Interviewer: The target is an EthD family reductase from Actinomycetota: MIKTVTLLARRPDLTSEQFHDHWKNVHAPLVLAMSRVRRYVQCRPLVVPGREAPCDGVAEVWYDSVEDFLATADSPEYERLLDDEKNFMGAKTQDSVFVIVEEDEILAG

The starting antibody Fv, numbered sequentially along each chain, is: VH: EVKLEESGAELVRPGASVTLSCAASGYTFTSDSVHWVKQPPVGGLEWIGTLNLKFNLTAYNQNFKGRATLTADKSSSTAYMELRSLTSEDSAVYYCTRVGRVKYNDYYYRATDYWGQGTSVTVSS VL: DIQMTQSPSSLSASLGGKVTITCQSSQDIEGYLGWYQHKPGKGPRLLIHYTSPLLPDIPSRFSGSGSGRDYSFSISNLEPEDTATYYCLQQGVFPRTFGAGTKLELK

The predicted pose of the binder on its target:
Amino acid sequence: MIKTVTLLARRPDLTSEQFHDHWKNVHAPLVLAMSRVRRYVQCRPLVVPGREAPCDGVAEVWYDSVEDFLATADSPEYERLLDDEKNFMGAKTQDSVFVIVEEDEILAG
Amino acid sequence: EVKLEESGAELVRPGASVTLSCAASGYTFTSDSVHWVKQPPVGGLEWIGTLNLKFNLTAYNQNFKGRATLTADKSSSTAYMELRSLTSEDSAVYYCTRVGRVKYNDYYYRATDYWGQGTSVTVSS
Amino acid sequence: DIQMTQSPSSLSASLGGKVTITCQSSQDIEGYLGWYQHKPGKGPRLLIHYTSPLLPDIPSRFSGSGSGRDYSFSISNLEPEDTATYYCLQQGVFPRTFGAGTKLELK
């Protein structure tokens, strides 16, 4: 089991509401069309007074293996996903944090 | 124009290693993946593995795991396959191909759309 | 690994005619199947991606269909340049696997 983690930045001409609406209602179905995705979580930063969030969202996507992730990256579904990123994501997301990790679950639940 | 130009024919001895090259031009090499395929003299095509250049990750067919290594030089846009411990069963034509963005009507898809011309490898004593 | 059973292994057909080639997978491959034309001395050429869409510049006399485990590829109005070996490829999981090929000859 592996996970990809991406810090997202909204397209500058969108409001936060427009970004999150597109991400949840238009983009998420494209992620779900990738049959090797096992779990998908969209994390929305809380508004914290005095602490500006470093991103507009965090996407977490789980796959059974690196092989499944790579097969997904070569799929037509992945191309549709990339094409939709232009509709709501800013250029900074493509240059920001992207990491592929294994999880060590220390405490379940 | 997208091109994948493979290295020339190789004649090698059993037990040796060979490194084949695949020079890419006409597209953004570092955003795509390169796949390698074997065509033996008799029989069909067999997938060897992939190198995804965006993520620098590889996957291999079990039949080649431990004997094949896929690498690339991003500055020269060249992919490489090293095949070790050669036997007569490795005598074949080897293709490189990319998974690239293909336009279909108003949509883009990912497909193995461009292939090299093939490199012949002959393993003989 | 997903086995691809391609049939027939060879065909002989007349100019202007029609041929059909089939591939059956050992598991549901959800339409992740491409069709390739392969001529001696050249790399394979992708004709059809994801069951039915034709690549740019591929004539409409080529067609593909299917779902689940059963897929078909047809060439109508056969022309001399259609002499080649044709392969299906499942491209949904690794290892990617090819059918054994169909050698088409025109008379």

Designer: All structures and binding effects here are computed predictions, not laboratory measurements.

Interviewer: With H: and L: marking the antibody's heavy and light chains, and target residues unprefixed, is H:p.Ser33Ile/H:p.Tyr109Val expected to keep, gain or lose binding?

Designer: It is likely to lose binding. H:Ser33 in CDR-H1 hydrogen-bonds to Asp74, whereas isoleucine can only rest against it. In CDR-H3, valine touches Pro76 as the tyrosine does. L:Arg96 gains a salt bridge to Asp74, but placing a greasy group beside that carboxylate may cost more. The starting design remains the parent.

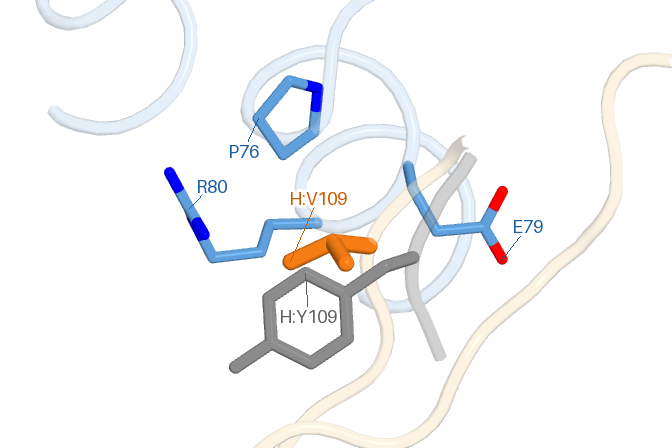
H:p.Tyr109Val near Pro76, Glu79 and Arg80, with the old side chain gray, the new one orange and target residues blue. The close-ups each come from a single predicted structure, whose polar contacts are dashed; the text counts only contacts that most of the models share.

Interviewer: So if I introduce H:p.Phe55Ala/H:p.Leu57Phe, does predicted binding go down?

Designer: Yes, it drops sharply, and no reliable bound arrangement emerges. In the parent, these CDR-H2 residues cover a hydrophobic patch: H:Phe55 lies against Phe69 and Phe98, and H:Leu57 against Val66, Phe69 and Leu70. Removing one ring and adding another nearby probably spoils the fit.

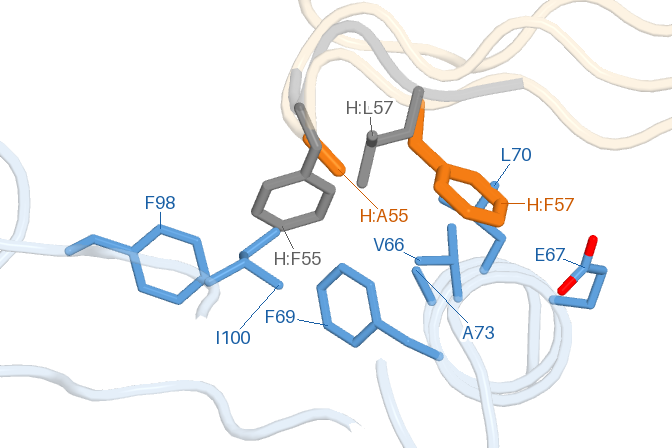
H:p.Phe55Ala/H:p.Leu57Phe laid onto the parent's pose, near Val66, Phe69, Leu70 and Phe98.

Interviewer: After H:p.Phe55Met/L:p.Gly92Trp, does the modelled binder attach better?

Designer: No, it attaches less well. Methionine still reaches Phe69 and Phe98, and tryptophan in CDR-L3 keeps the glycine's backbone hydrogen bond to Arg36. However, H:His35 loses its bond to Asp74. A flexible chain may suit the aromatic patch less than a ring does, or tryptophan may be too bulky.

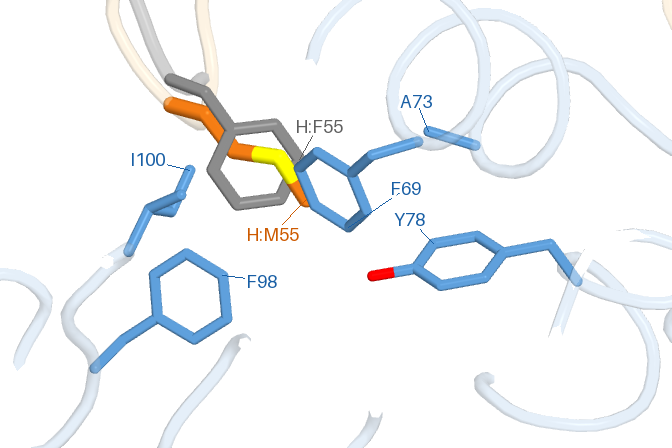
H:p.Phe55Met near Phe69, Tyr78 and Phe98.

Interviewer: Rate L:p.Tyr32Phe/L:p.Arg96Glu by its prediction: helps, hurts or neutral?

Designer: It hurts badly. L:Tyr32 in CDR-L1 touches Pro76 and hydrogen-bonds to Glu77; without the hydroxyl, only the Pro76 contact survives. L:Arg96 in CDR-L3 grazes Asp74, while glutamate finds no stable partner, and H:His35 again lets go of Asp74. Losing a donor and adding negative charge both seem ill suited to this acidic surface.

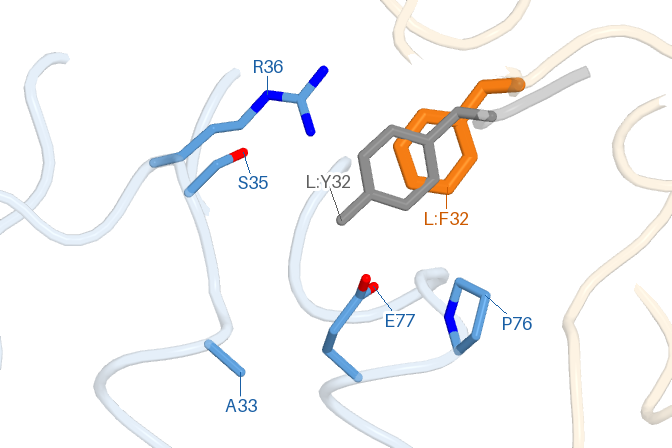
L:p.Tyr32Phe near Pro76 and Glu77.

Interviewer: What is expected of H:p.Ala59Val/H:p.Arg110Lys?

Designer: It is likely to gain binding. Valine in CDR-H2 settles against Glu67 and Leu70, which alanine hardly reaches. Lysine in CDR-H3 preserves the arginine's salt bridge to Glu79 and adds a hydrogen bond to the Ala73 backbone. L:Arg96 also pairs with Asp74, although H:Ser33 and H:His35 lose their bonds to it. Either replacement could drive the gain, and both enter the new parent.

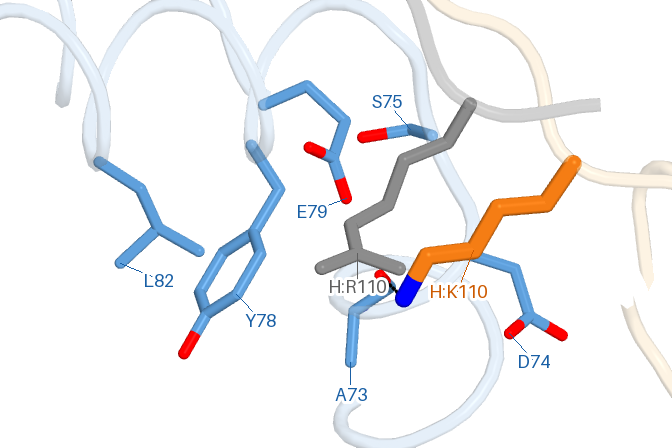
H:p.Arg110Lys near Ala73, Asp74 and Glu79.

Interviewer: If I introduce H:p.Lys54Arg/H:p.Phe55His/L:p.Glu30Asp, does computed binding go down?

Designer: Yes, steeply, with no dependable pose. In the parent, H:Lys54 only brushes Leu82, and L:Glu30 only brushes Ser35. Both replacements there conserve charge, so my main suspect is histidine, which offers Phe69 and Phe98 a smaller, more polar ring. This step cannot establish that.

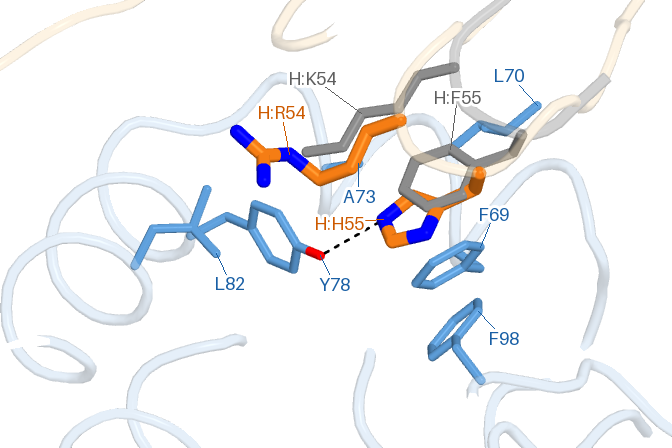
H:p.Lys54Arg/H:p.Phe55His near Phe69, Leu82 and Phe98.

Interviewer: Does H:p.Leu57Tyr/H:p.Val59Gly attach better in the model?

Designer: No, far less well, and its placement is uncertain. The parent's leucine and valine together cover Val66, Glu67, Phe69 and Leu70 along a target helix. Tyrosine may crowd that surface, as phenylalanine may have done earlier, while glycine removes packing and could loosen CDR-H2.

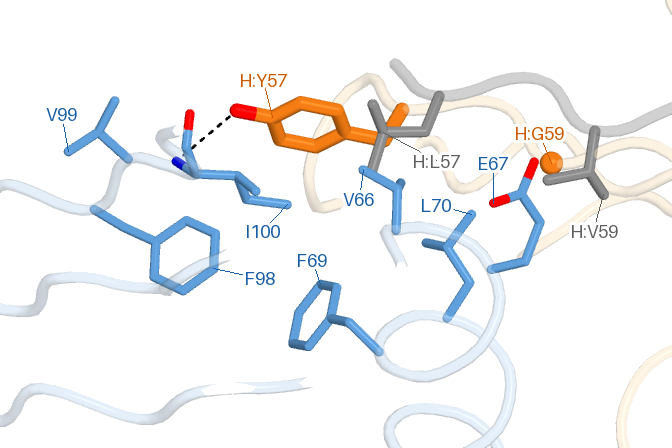
H:p.Leu57Tyr/H:p.Val59Gly near Val66, Glu67, Phe69 and Leu70.

Interviewer: How do the predictions rate H:p.Val59Ala/H:p.Arg101Tyr/L:p.Gly92Val?

Designer: It helps. Restoring alanine gives up most of the contact with Glu67 and Leu70. In CDR-H3, tyrosine replaces a salt bridge to Glu79 with packing against it. L:Val92 loses the backbone bond to Arg36 and sits lightly by Arg36 and Ala71. Meanwhile, H:Ser33 and H:His35 recover their bonds to Asp74, and H:Val99 packs against it again. That recovery may contribute, though no single replacement can take the credit. This becomes the parent.

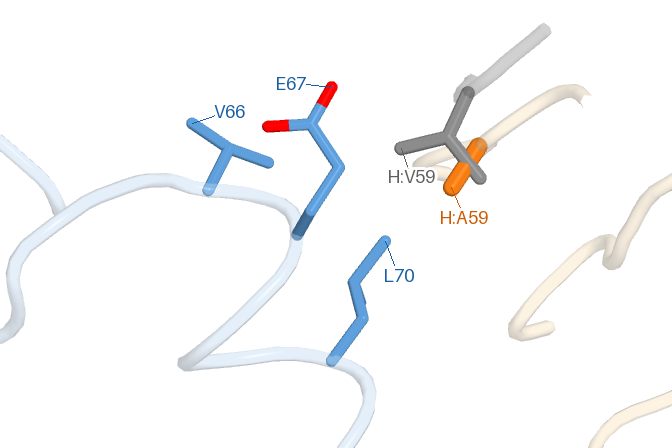
H:p.Val59Ala near Val66, Glu67 and Leu70.

Interviewer: Should H:p.Tyr107Gly/L:p.Tyr32His keep, gain or lose binding?

Designer: It is predicted to keep it. Position 107 in CDR-H3 has no lasting target contact with either residue. Histidine retains the hydrogen bond to Glu77 and touches Pro76, suggesting that another polar ring can do the tyrosine's job. With no clear gain, the parent stays.

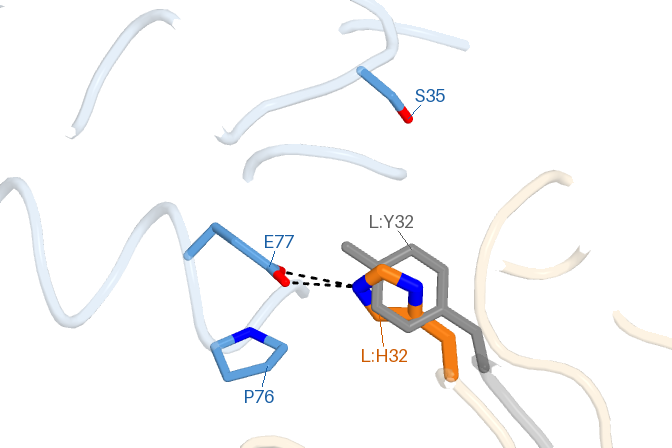
L:p.Tyr32His near Ser35, Pro76 and Glu77.

Interviewer: With H:p.Ser33Ile/H:p.Tyr109Val/L:p.Phe94Leu, does predicted binding go down?

Designer: Yes, it drops a long way. Isoleucine forfeits the hydrogen bond to Asp74, though valine sits closer to Pro76. In CDR-L3, L:Phe94 covers Leu70 and Ala71, whereas leucine meets Glu67 instead. The H:His35 bond to Asp74 and the H:Lys103 salt bridge to Asp83 also disappear, so the disturbance seems to spread across the interface.

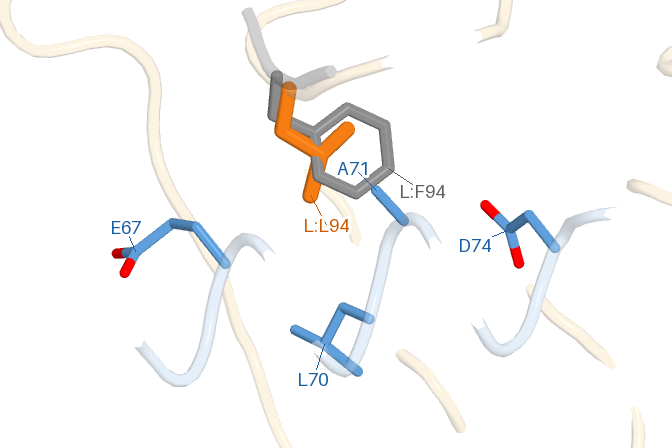
L:p.Phe94Leu near Glu67, Leu70 and Ala71.

Interviewer: After H:p.Lys54Arg/H:p.Val99Arg/H:p.Tyr109Val, is the binder expected to attach better?

Designer: No, less well. H:Arg54 remains peripheral, skimming Tyr78, Glu79 and Leu82, and H:Val109 loses the tyrosine's faint touch on Pro76. Where H:Val99 in CDR-H3 simply packs against Asp74, arginine adds a salt bridge and a bond to its backbone. Those contacts look attractive and do not explain the loss. Burying a large charged group may cost more than it returns.

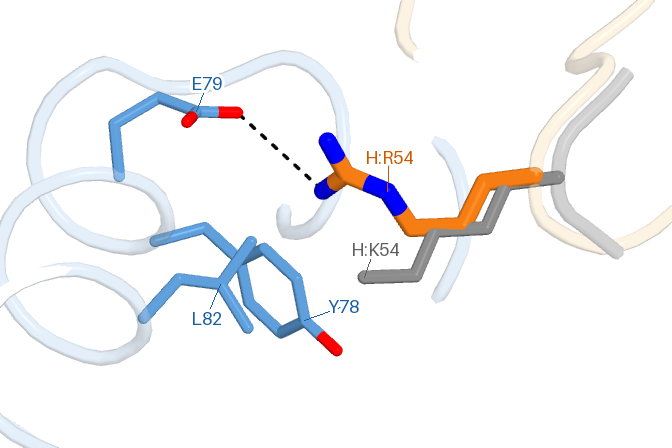
H:p.Lys54Arg near Tyr78, Glu79 and Leu82.

Interviewer: Rate H:p.Ser33Thr/H:p.Leu57Lys/L:p.Phe94Ile.

Designer: It is predicted to hurt severely, leaving no trustworthy pose. Threonine keeps a hydroxyl but adds bulk beside Asp74. Lysine brings charge to where leucine meets Phe69 and Leu70, and isoleucine removes the ring over Leu70 and Ala71. Disturbing Leu70's neighbours in both chains at once is a plausible cause.

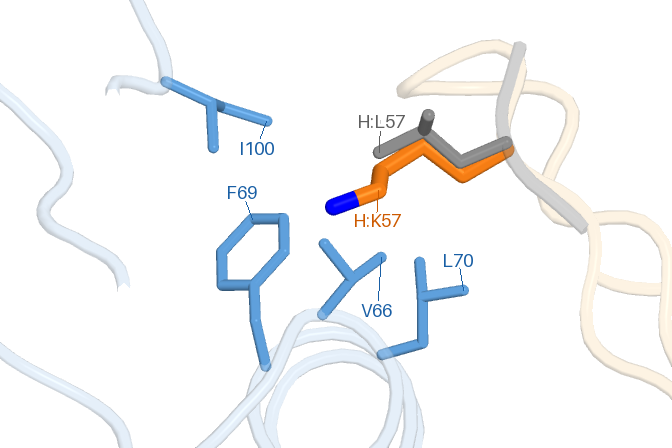
H:p.Leu57Lys laid onto the parent's pose, near Val66, Phe69 and Leu70.

Interviewer: What is the expectation for H:p.Ser33Ile/L:p.Phe94Leu?

Designer: It is likely to lose much of its binding. Isoleucine touches Asp74 without hydrogen-bonding, and leucine reaches Glu67 and Leu70 but leaves Ala71. H:Lys103 and H:Tyr108 both lose their bonds to Asp83. This pair also fares very poorly with H:p.Tyr109Val included, so that third replacement is not needed for a large loss.

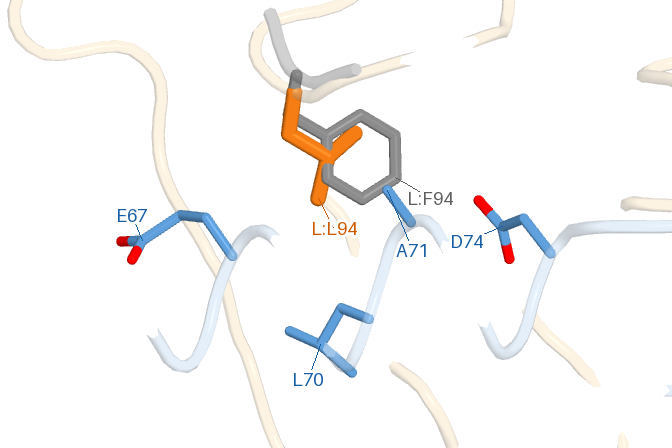
L:p.Phe94Leu near Glu67, Leu70, Ala71 and Asp74.

Interviewer: If I introduce H:p.Thr58Trp/H:p.Ala59Val/L:p.Val93Asp, does modelled binding go down?

Designer: Yes, it drops. Position 58 in CDR-H2 exchanges a glancing contact with Leu70 for one with Val66, and H:Val59 packs against Glu67. In CDR-L3, aspartate turns packing against Arg36 into a salt bridge, but comes close to Asp68, where repulsion may offset it. H:Ser33 and H:His35 release Asp74, as they did when H:Val59 first appeared. That earlier step was a predicted gain, so these lost bonds alone cannot decide the outcome.

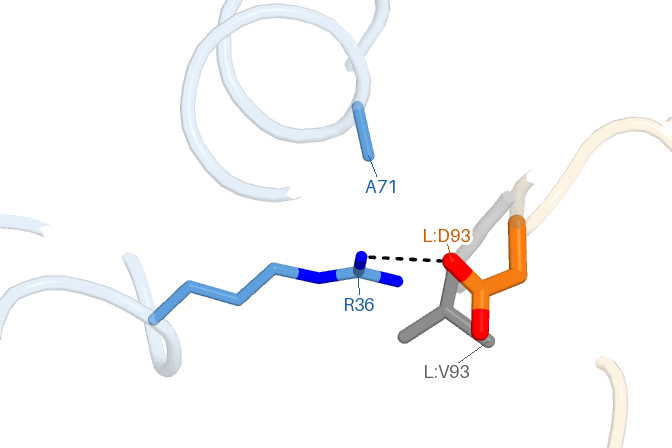
L:p.Val93Asp near Arg36 and Ala71.

Interviewer: Does H:p.Ser33Glu/H:p.Thr58Ile/L:p.Arg96Phe attach better in the prediction?

Designer: No, much less well, with no convincing bound arrangement. H:Thr58 has little contact to lose, but the other replacements flank Asp74. Glutamate puts a negative charge where serine donates a hydrogen bond, and phenylalanine removes a nearby positive charge. Together they probably leave Asp74 in hostile surroundings.

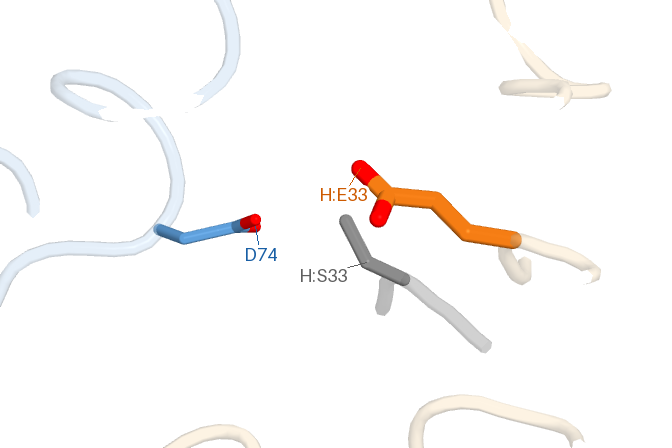
H:p.Ser33Glu beside Asp74.

Interviewer: And H:p.Val99Arg/H:p.Tyr109Val: helps, hurts or neutral?

Designer: It hurts greatly in the model. Arginine again forms a salt bridge with Asp74, and valine packs against Pro76. However, H:Ser33 and H:His35 lose Asp74, and H:Lys103 loses Asp83, so arginine may be displacing existing partners. The earlier version that also carries H:p.Lys54Arg keeps those bonds and suffers less. That replacement seems to soften the loss, although its light contacts do not show how.

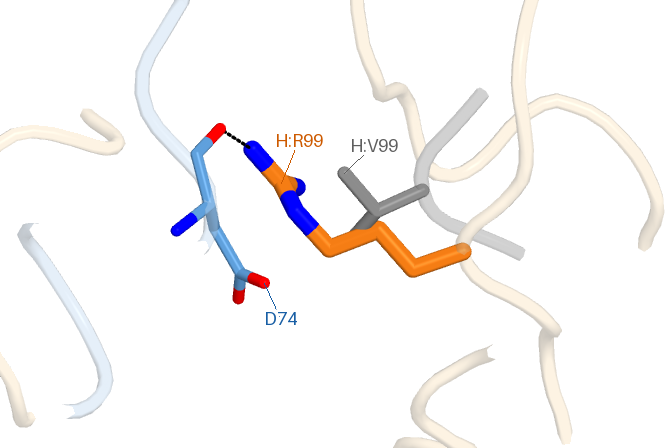
H:p.Val99Arg beside Asp74.

Interviewer: Is H:p.Thr112Tyr/L:p.Tyr32His expected to keep, gain or lose binding?

Designer: It is likely to keep it. Neither threonine nor tyrosine at position 112 in CDR-H3 engages the target consistently. Histidine gives up the tyrosine's packing against Glu77 but again preserves the hydrogen bond, which supports a role for a donor there. The parent is unchanged.

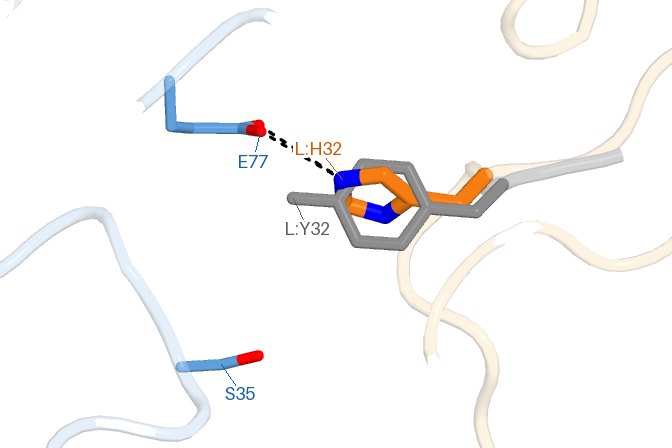
L:p.Tyr32His near Ser35 and Glu77.

Interviewer: Which design comes out best overall?

Designer: The current parent, which carries H:p.Arg101Tyr/H:p.Arg110Lys/L:p.Gly92Val relative to the start. It is predicted to bind far better, with a confidently modelled interface. Its sequence is: VH: EVKLEESGAELVRPGASVTLSCAASGYTFTSDSVHWVKQPPVGGLEWIGTLNLKFNLTAYNQNFKGRATLTADKSSSTAYMELRSLTSEDSAVYYCTRVGYVKYNDYYYKATDYWGQGTSVTVSS VL: DIQMTQSPSSLSASLGGKVTITCQSSQDIEGYLGWYQHKPGKGPRLLIHYTSPLLPDIPSRFSGSGSGRDYSFSISNLEPEDTATYYCLQQVVFPRTFGAGTKLELK

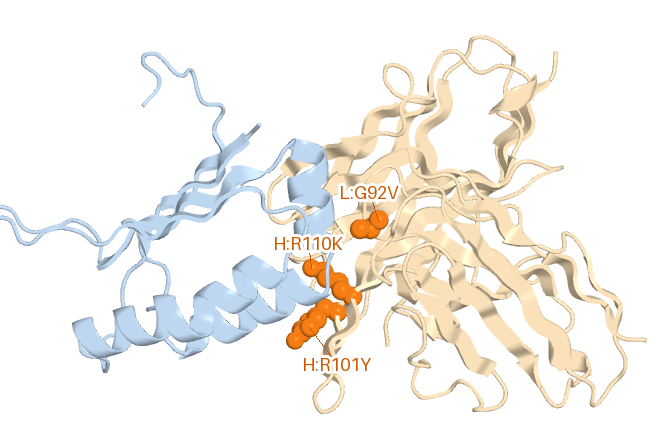
The final complex, with the target pale blue, the binder pale orange and side chains that differ from the start as orange spheres.

Interviewer: What does this target want from a binder?

Designer: The predictions favor well-fitted hydrophobic cover beside a network of polar contacts. That means H:Phe55 against Phe69 and Phe98, H:Leu57 against Phe69 and Leu70, and L:Phe94 over Leu70 and Ala71, with H:Asn52 also touching Leu70. Around Asp74, they favor the donors H:Ser33 and H:His35, a compact H:Val99, and L:Arg96 nearby.

Along the neighbouring acidic stretch, the best model has H:Lys110 bonding to Glu79 and the Ala73 backbone, H:Tyr101 packing against Glu79, and H:Lys103 and H:Tyr108 holding Asp83. Glu77 accepts either tyrosine or histidine at L:32. On the target's loop, L:Glu30 bonds to Ser35 and Arg36, and L:Val93 rests against Arg36.

The predictions discourage reshaping the hydrophobic trio, crowding Asp74, or putting negative charge near it. An added salt bridge is no guarantee of improvement. Because every step combines replacements, these preferences are firmer for groups of positions than for any single residue.